The target was a CENP-V/GFA domain-containing protein from Agaricomycetes, or possibly one domain of it. Its binding site spanned strands, loops and a short helical stretch, and mixed hydrophobic side chains with acidic and basic ones.

Target sequence: MSCTSTSEIYRGGCYCGRISYAVTGKPILSAYCHCTQCQSIKAAVFSHTIHFPGSSFSWTHNAAMDVYHRKPGQDRYRCANCGTVVACYNTESNEWSVYGGQIERDEAGKIKHWELLKPTAHIFYDTRMLDVLDDLGKWDGYENSSNRIS

The starting binder was a nanobody (VHH) of 124 residues: ELQLVESGGGLVQAGGSLTVSCAASGRTSSISFMGWSRQAPGKERELVAGIYYGRSPYYADSVKGRFTISRDNAKNTLYLQMNSLKPEDTAMYYCAARAFVKTPGGYYDFERYWGQGTQVTVSG

Folding the sequences together gives this model.
């Protein structure tokens, strides 16, 4: 049986549509991140973060983009019109982080390609704002390279 | 805090082999990258090989096919096997790590860590 390579393109962007991107290929990581950086920057309980190699990412529309240069190696992109934080580029690893809730949705409002993009774990779980009672592993750092909390 | 201690450097003949090791201790649970950089006298530090979380190892072109990086997660130890050594490989070899750690203020942030280095000298 031959394995057919997918050509799936995952599209996402800001709320108002002025910033959009495409990513392809297999994620390096897809997780629910409970770290305090994600909580603060996203004003969120936790964030569905999905990491891709730099070669997998391209902007499709970026006319209203603003960049926060937080540290050497962390460029955080947001829409200057609607304020949506859309991506983070790590120049040291050449990786992009995108966020699952901003991926294109189908007619029923579900995230397209969920089976390919869904998280495999909860990470940085020690600063969680709530206990999550799903079947995913809960780790105090990265999945399979930190202590499993549950 | 995360500490990195290199060992295994020394003097070796050209064409020979050497393994350098880096033991990580302390807060190792959030390491996103471990690697080896080297610096020869009068030269800039260069990343030689590295392992990013969830990715295949990276190698600089100057060492591809000769050097092999590996990590023993149980021992929290990074290895660099160096074969077919050349005089040009003479340098101080530094273990490097990047980790996403909780700071004193309670926020997670990216921090960089370096060992003190181990000298590799290749005589030709």
């Amino acid at each position: 049986m031959s394995c057919t390579s997918t050509s799936e393109i995952y599209r996402g962007g800001c709320y108002c549509g002025r910033i959009s991107y495409a990513v392809t290929g297999k994620p390096i990581l897809s997780a629910y991140c409970h770290c305090t950086q994600c909580q603060s920057i996203k004003a969120a309980v936790f964030s569905h973060t999905i990491h891709f190699p730099g070669s997998s990412f391209s902007w499709t529309h970026n006319a209203a983009m603003d960049v926060y240069h937080r540290k050497p190696g962390q460029d955080r992109y947001r829409c200057a019109n609607c304020g949506t934080v859309v991506a983070c580029y790590n120049t040291e690893s050449n990786e992009w982080s995108v966020y699952g809730g901003q991926i294109e949705r189908d007619e029923a409002g579900k995230i397209k390609h969920w089976e390919l993009l869904k998280p495999t774990a909860h990470i940085f779980y020690d600063t969680r704002m709530l206990d999550v009672l799903d079947d995913l592993g809960k780790w105090d750092g990265y999945e399979n390279s930190s202590n499993r909390i549950s | 805090e995360l500490q990195l201690v290199e060992s295994g450097g020394g003097l070796v003949q050209a064409g020979g082999s050497l393994t350098v090791s880096c033991a990580a201790s302390g807060r190792t649970s959030s390491i996103s990258f471990m690697g080896w950089s080297r610096q020869a006298p009068g030269k800039e530090r260069e990343l030689v090989a590295g392992i990013y979380y969830g990715r295949s190892p990276y190698y600089a072109d100057s060492v591809k096919g000769r050097f092999t990086i590996s990590r023993d997660n149980a021992k929290n130890t990074l290895y660099l096997q160096m074969n077919s050594l050349k005089p040009e490989d003479t340098a101080m070899y530094y273990c490097a790590a990047r980790a996403f750690v909780k700071t004193p203020g309670g926020y997670y942030d990216f921090e960089r860590y370096w060992g003190q280095g181990t000298q590799v000298t290749v005589s030709g």

Numbering runs sequentially along each chain and follows no antibody scheme. All structures and changes in binding were computed, and none was checked by experiment. Each trial altered the best binder so far, called the reference, and was compared with it.

## Trial 1: Tyr53 to Met

Changing Tyr53 to Met in CDR2 was predicted to be severely damaging. The tyrosine had rested against target Leu29 and Tyr142 and hydrogen-bonded to the backbone of target Glu143. Methionine gave no reliable binding pose, suggesting that a flexible chain could not replace the ring and its hydroxyl.

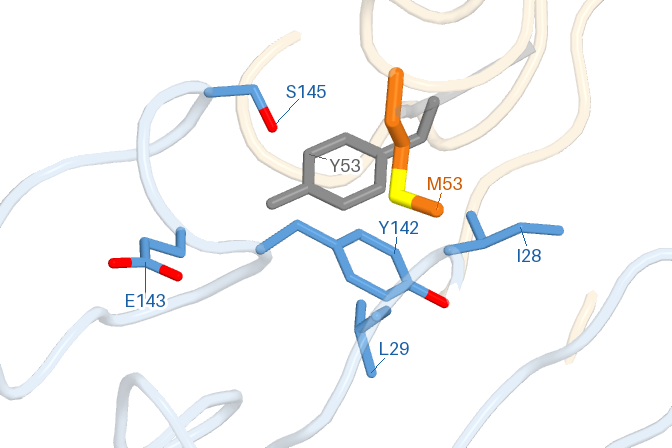
Tyr53 to Met near target Leu29, Tyr142 and Glu143, with the old side chain gray, the new one orange and target residues blue. The close-ups each come from a single predicted structure, whose polar contacts are dashed; only those that persist from model to model count as bonds in the text.

## Trial 2: Arg112 to Phe

With Arg112 changed to Phe in CDR3, the design was expected to be a stronger binder and became the reference. A salt bridge to target Glu92 gave way to packing against the same residue, and the nanobody shifted. Binder Phe33 and Leu47 now met target Ser93, and binder Tyr52 reached target Ile28, while some contacts, including those with target Glu143 and Ser146, disappeared. The benefit may have come from this broader reseating.

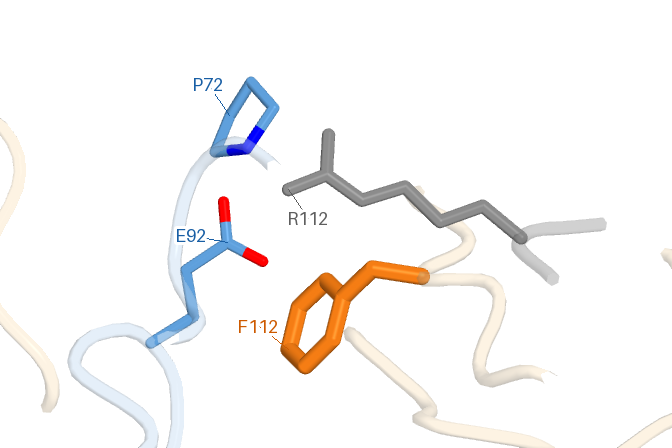
Arg112 to Phe beside target Pro72 and Glu92.

## Trial 3: Ser32 to Asp

Ser32 to Asp, in CDR1, was predicted to be highly damaging. Serine had lain against target Tyr142, and the variant could not be placed with confidence. The added charge may have been hard to accommodate in this version of the interface.

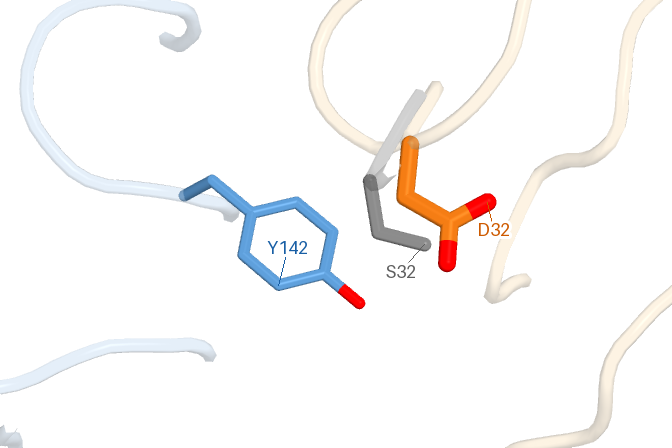
Ser32 to Asp beside target Tyr142.

## Trial 4: Phe110 to Leu

A much weaker binder was expected from Phe110 to Leu in CDR3. Phe110 had hydrogen-bonded to target Lys71 through its backbone, which leucine could also do, so that contact did not explain why no dependable complex emerged.

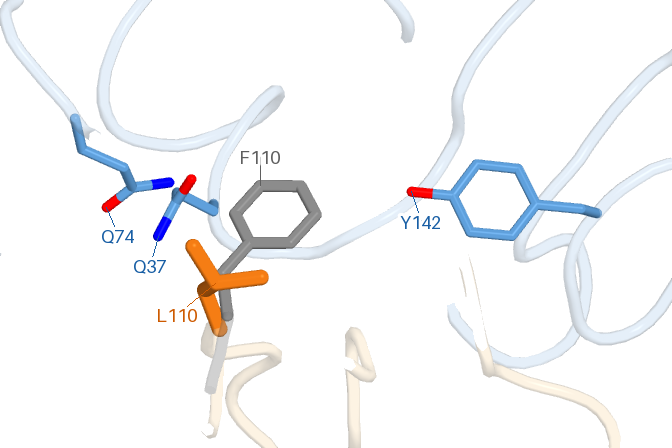
Phe110 to Leu among target Gln37, Gln74 and Tyr142.

## Trial 5: Asp109 to Thr

The CDR3 substitution Asp109 to Thr was predicted to be very damaging. Aspartate had formed salt bridges with target Arg70 and Lys71. Neutral threonine left the pose uncertain, probably because it could not complement this basic patch.

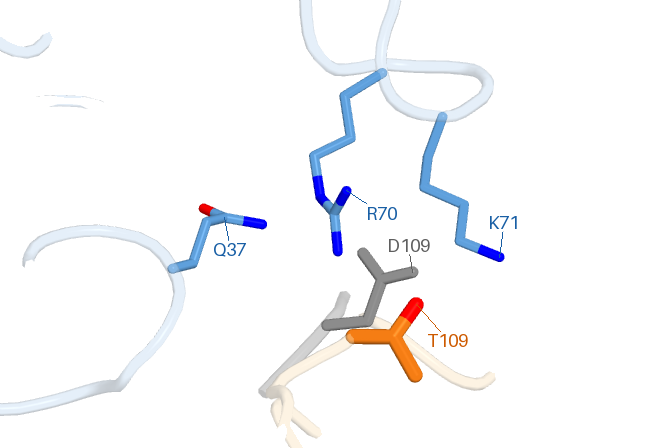
Asp109 to Thr with target Gln37, Arg70 and Lys71.

## Trial 6: Positions 53, 58 and 108

Tyr53 to Phe and Tyr58 to Ser in CDR2, with Tyr108 to Arg in CDR3, were expected to make a far weaker binder. Tyr53 had hydrogen-bonded to target His51 and Glu95, while Tyr58 only grazed target Asn94. Tyr108 had nestled against target Cys35, Phe124 and Thr127. No convincing pose remained, and the loss could not be assigned to any one substitution.

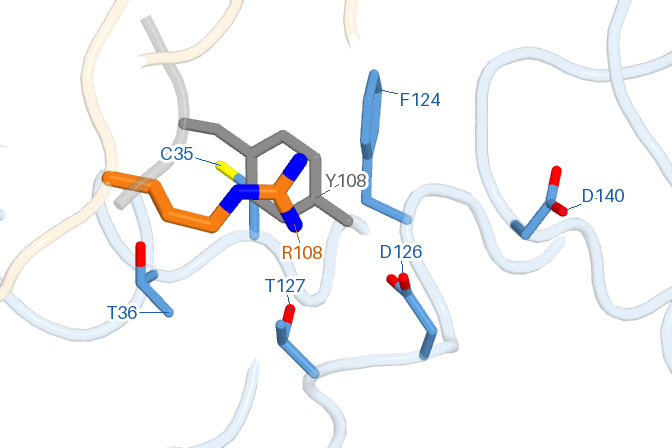
Tyr108 to Arg near target Cys35, Phe124, Asp126 and Thr127.

## Trial 7: Ser56 to Thr

Ser56 to Thr in CDR2 was predicted to be advantageous and was carried forward. Both residues touched target Ile28, whose hydrophobic side chain may have suited threonine's extra methyl group. Farther away, binder Tyr108 gained packing against target Asp126, as did binder Phe110 against target Lys71 and Gln74.

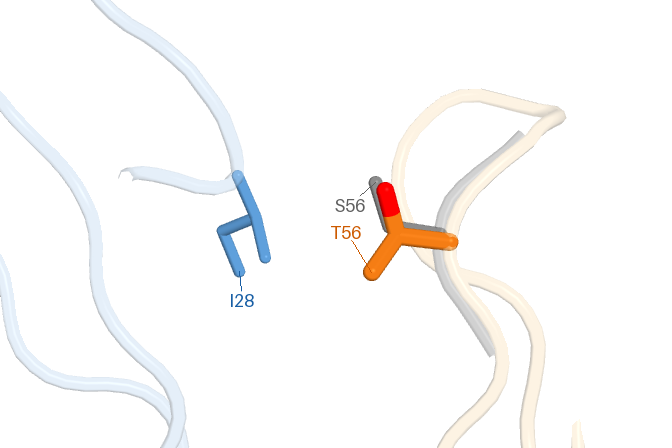
Ser56 to Thr next to target Ile28.

## Trial 8: Tyr58 to Phe

Changing Tyr58 to Phe in CDR2 was expected to give a weaker binder. In this reference the tyrosine hydrogen-bonded to target Asn94, which phenylalanine hardly reached. The missing hydroxyl was the likely cause.

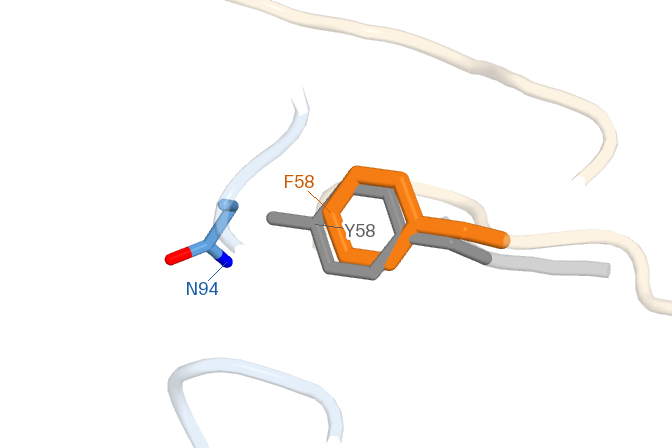
Tyr58 to Phe beside target Asn94.

## Trial 9: Tyr52 to Phe

Tyr52 to Phe, also in CDR2, was predicted to be severely damaging. The ring still lay against target Ile28, Ser93 and Glu95, but hydrogen bonds to the target backbone at Ser93 and Asn94 were gone. Packing alone was apparently insufficient here.

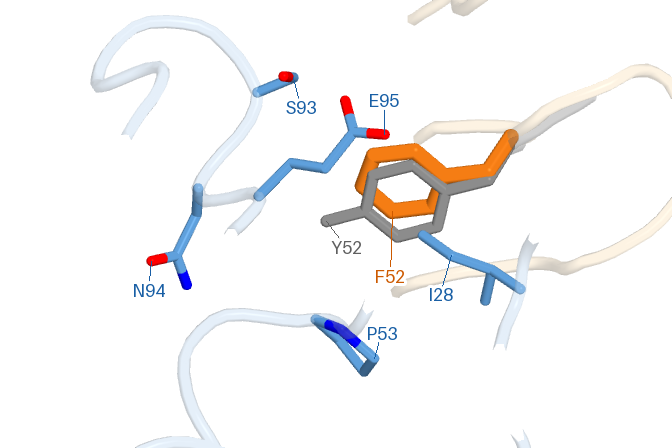
Tyr52 to Phe with target Ile28, Ser93, Asn94 and Glu95.

## Trial 10: Ser32 to Val

The variant carrying Ser32 to Val in CDR1 was expected to be a much weaker binder. Valine kept the contact with target Tyr142, but other contacts changed. Binder Phe100 left target Cys35 and Gln37, and binder Arg55 lost its hydrogen bond to target Ile28. Although binder Phe110 gained target Phe124 and Tyr142, the branched side chain may have disturbed the overall fit.

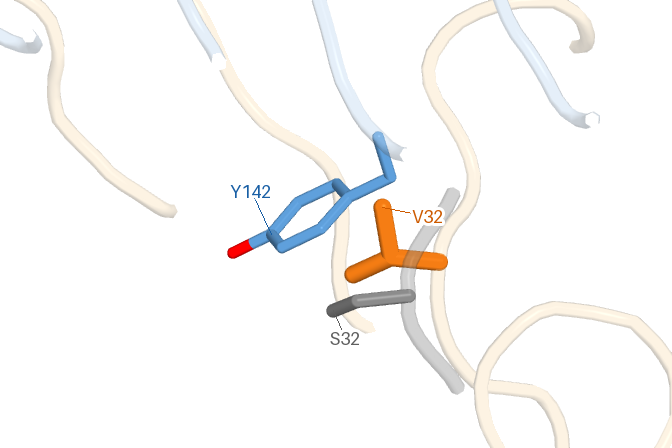
Ser32 to Val next to target Tyr142.

## Trial 11: Lys102 to Asn

In CDR3, Lys102 to Asn was predicted to be damaging. Lysine had formed a salt bridge with target Asp126, whereas the shorter, neutral asparagine made no lasting contact. Binder Tyr108 also lost its hold on that aspartate, suggesting that the charge pair supported neighboring interactions.

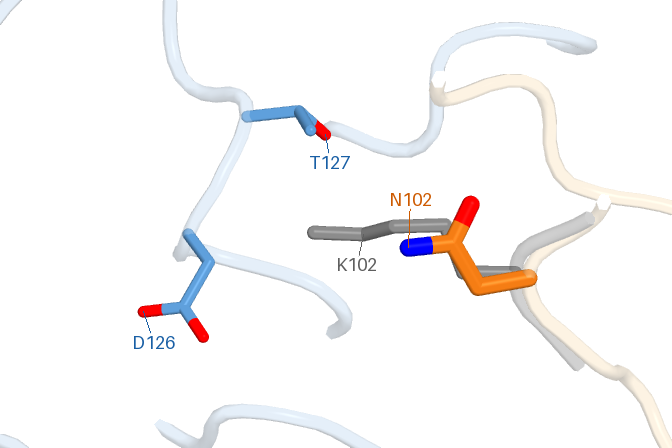
Lys102 to Asn near target Asp126 and Thr127.

## Trial 12: Tyr52 to Asn

A far weaker binder was expected from Tyr52 to Asn in CDR2, and no trustworthy pose was found. Although polar, asparagine was probably too short to reproduce tyrosine's bonds to target Ser93 and Asn94 or its packing against target Ile28.

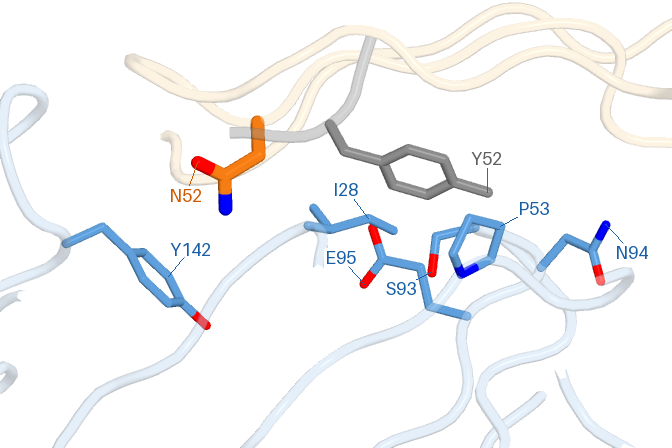
Tyr52 to Asn among target Ile28, Ser93, Asn94 and Glu95.

## Trial 13: Tyr58 to Asn

Tyr58 to Asn in CDR2 was predicted to be highly damaging. The hydrogen bond to target Asn94 was replaced by a glancing contact with target Pro53, and binder Phe110 stopped packing against target Lys71. Asparagine fared worse than phenylalanine had, implying that the ring mattered as well as the hydroxyl.

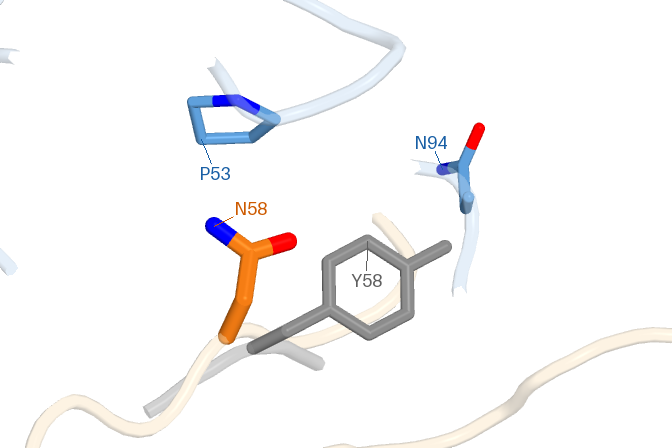
Tyr58 to Asn beside target Pro53 and Asn94.

## Trial 14: Positions 30, 32 and 100

Ser30 to Gly and Ser32 to Asp in CDR1, with Phe100 to Tyr in CDR3, were together predicted to be advantageous, and all entered the reference. Gly30 gave up serine's faint contacts, and Asp32 stayed against target Tyr142. Tyr100 retained target Phe124 and Tyr142 while exchanging Cys35 and Gln37 for Gly141. Binder Glu111 also gained a salt bridge to target Lys71.

No single substitution could be credited. Asp32 alone had been very unfavorable in an earlier reference, so its effect apparently depended on the surrounding sequence.

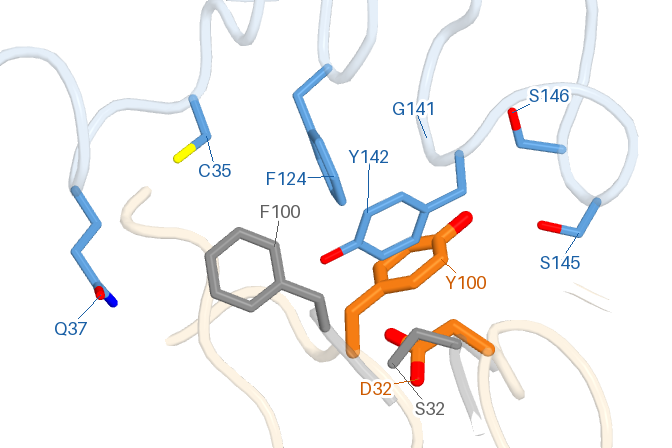
Phe100 to Tyr and Ser32 to Asp near target Phe124, Gly141 and Tyr142.

## Trial 15: Positions 52, 98 and 100

Combining Tyr52 to Asp in CDR2 with Arg98 to Tyr and Tyr100 to Trp in CDR3 was expected to yield a much weaker binder. Asp52 placed a negative charge near target Glu95, which also lost its salt bridge with binder Arg98. The pose moved, with Tyr98 bonding to target Pro72 and Gln74, and Trp100 lying against target Cys35, Gln37 and Phe124. Repulsion at the glutamate was a plausible contributor, though the effects were not separated.

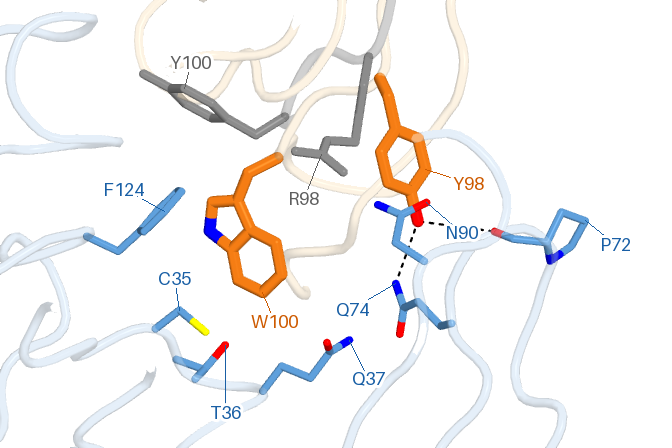
Tyr100 to Trp and Arg98 to Tyr with target Cys35, Gln37, Pro72, Gln74 and Phe124.

## Trial 16: Arg98 to Asn

Arg98 to Asn in CDR3 was predicted to be severely damaging. Arginine had hydrogen-bonded to target Ser93 and paired with target Glu95. Asparagine merely brushed target Asn90, which lost its contact with binder Phe112. The position seemed to need both reach and positive charge.

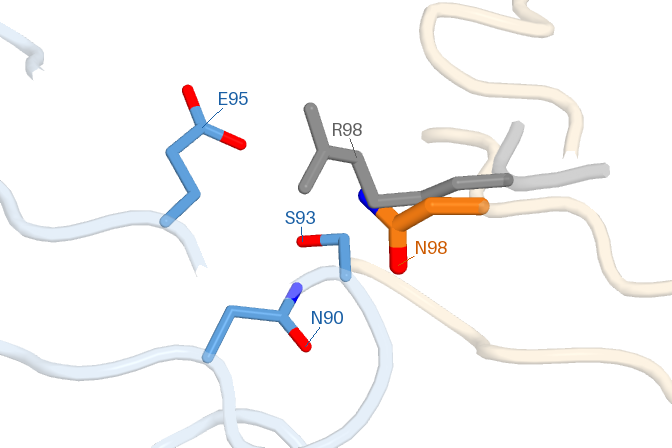
Arg98 to Asn near target Asn90, Ser93 and Glu95.

## Trial 17: Phe110 to Asp

Phe110 to Asp in CDR3 was predicted to be tolerated, with essentially no change, and the reference was retained. The backbone hydrogen bond to target Lys71 persisted, and a salt bridge to that lysine replaced the ring's packing. Binder Glu111 lost its own bridge to the same residue, so gains and losses may have cancelled.

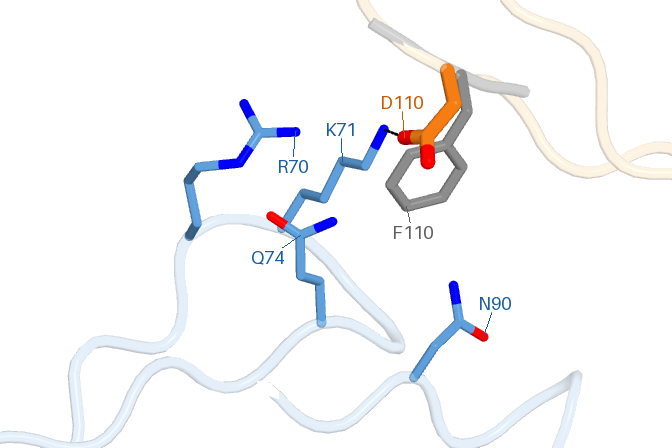
Phe110 to Asp among target Arg70, Lys71 and Gln74.

## Trial 18: Gly106 to Lys

Gly106 to Lys in CDR3 was expected to give a stronger binder and was kept. Glycine's backbone hydrogen bond to target Thr36 gave way to a marginal contact. However, binder Lys102 gained packing against target Phe124 and a hydrogen bond to the backbone of target Asp140, while binder Tyr108 settled against target Asp126. The benefit was therefore probably indirect, through an adjustment of the loop.

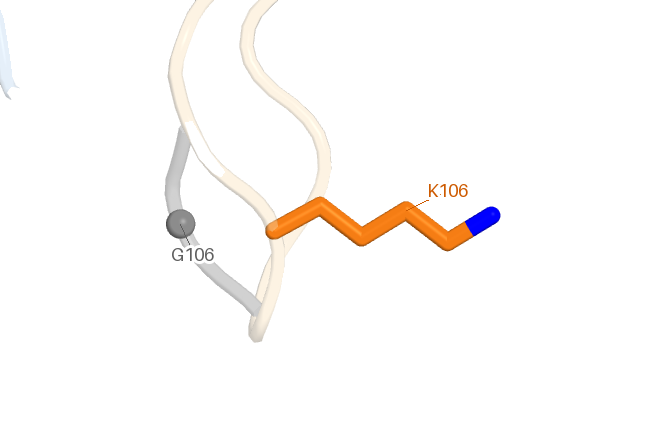
Gly106 to Lys, with no target residue near enough to be drawn.

## The resulting design

The best design carried Gly30, Asp32, Thr56, Tyr100, Lys106 and Phe112, and was expected to be a far stronger binder than the starting nanobody.

Its sequence was: ELQLVESGGGLVQAGGSLTVSCAASGRTSGIDFMGWSRQAPGKERELVAGIYYGRTPYYADSVKGRFTISRDNAKNTLYLQMNSLKPEDTAMYYCAARAYVKTPGKYYDFEFYWGQGTQVTVSG

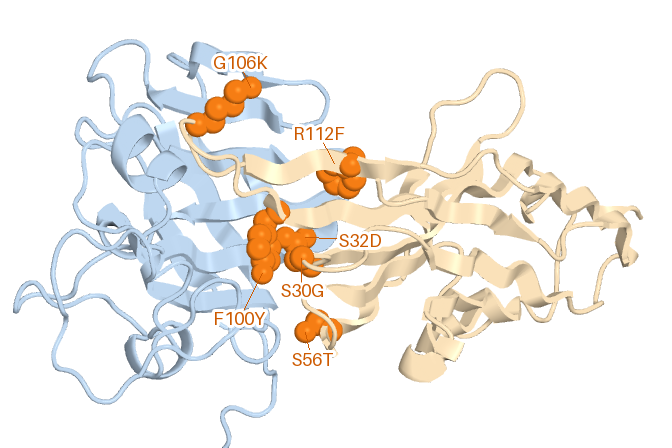
The final complex, with the target pale blue, the binder pale orange and side chains that differ from the start as orange spheres.

Against this target, the predictions favored tyrosines at binder positions 52, 53 and 58, where they combined packing with hydrogen bonds around target Ile28, His51 and Ser93 to Glu95. They also favored complementary charges in CDR3: Arg98 for target Glu95, Lys102 for target Asp126, and Asp109 for target Arg70 and Lys71. Aromatic rings at binder positions 100 and 108 covered target Phe124, and Phe112 was preferred to arginine beside target Glu92. Binder Thr56 and Lys106 helped at the margins.

Some binder positions resisted simple rules: 110 accepted phenylalanine or aspartate but not leucine, while 32 disfavored valine and accepted aspartate only alongside other changes. The predictions argued most consistently against removing the hydroxyl or ring from the three CDR2 tyrosines, and against replacing the charged residues at 98, 102 and 109 with short, neutral ones.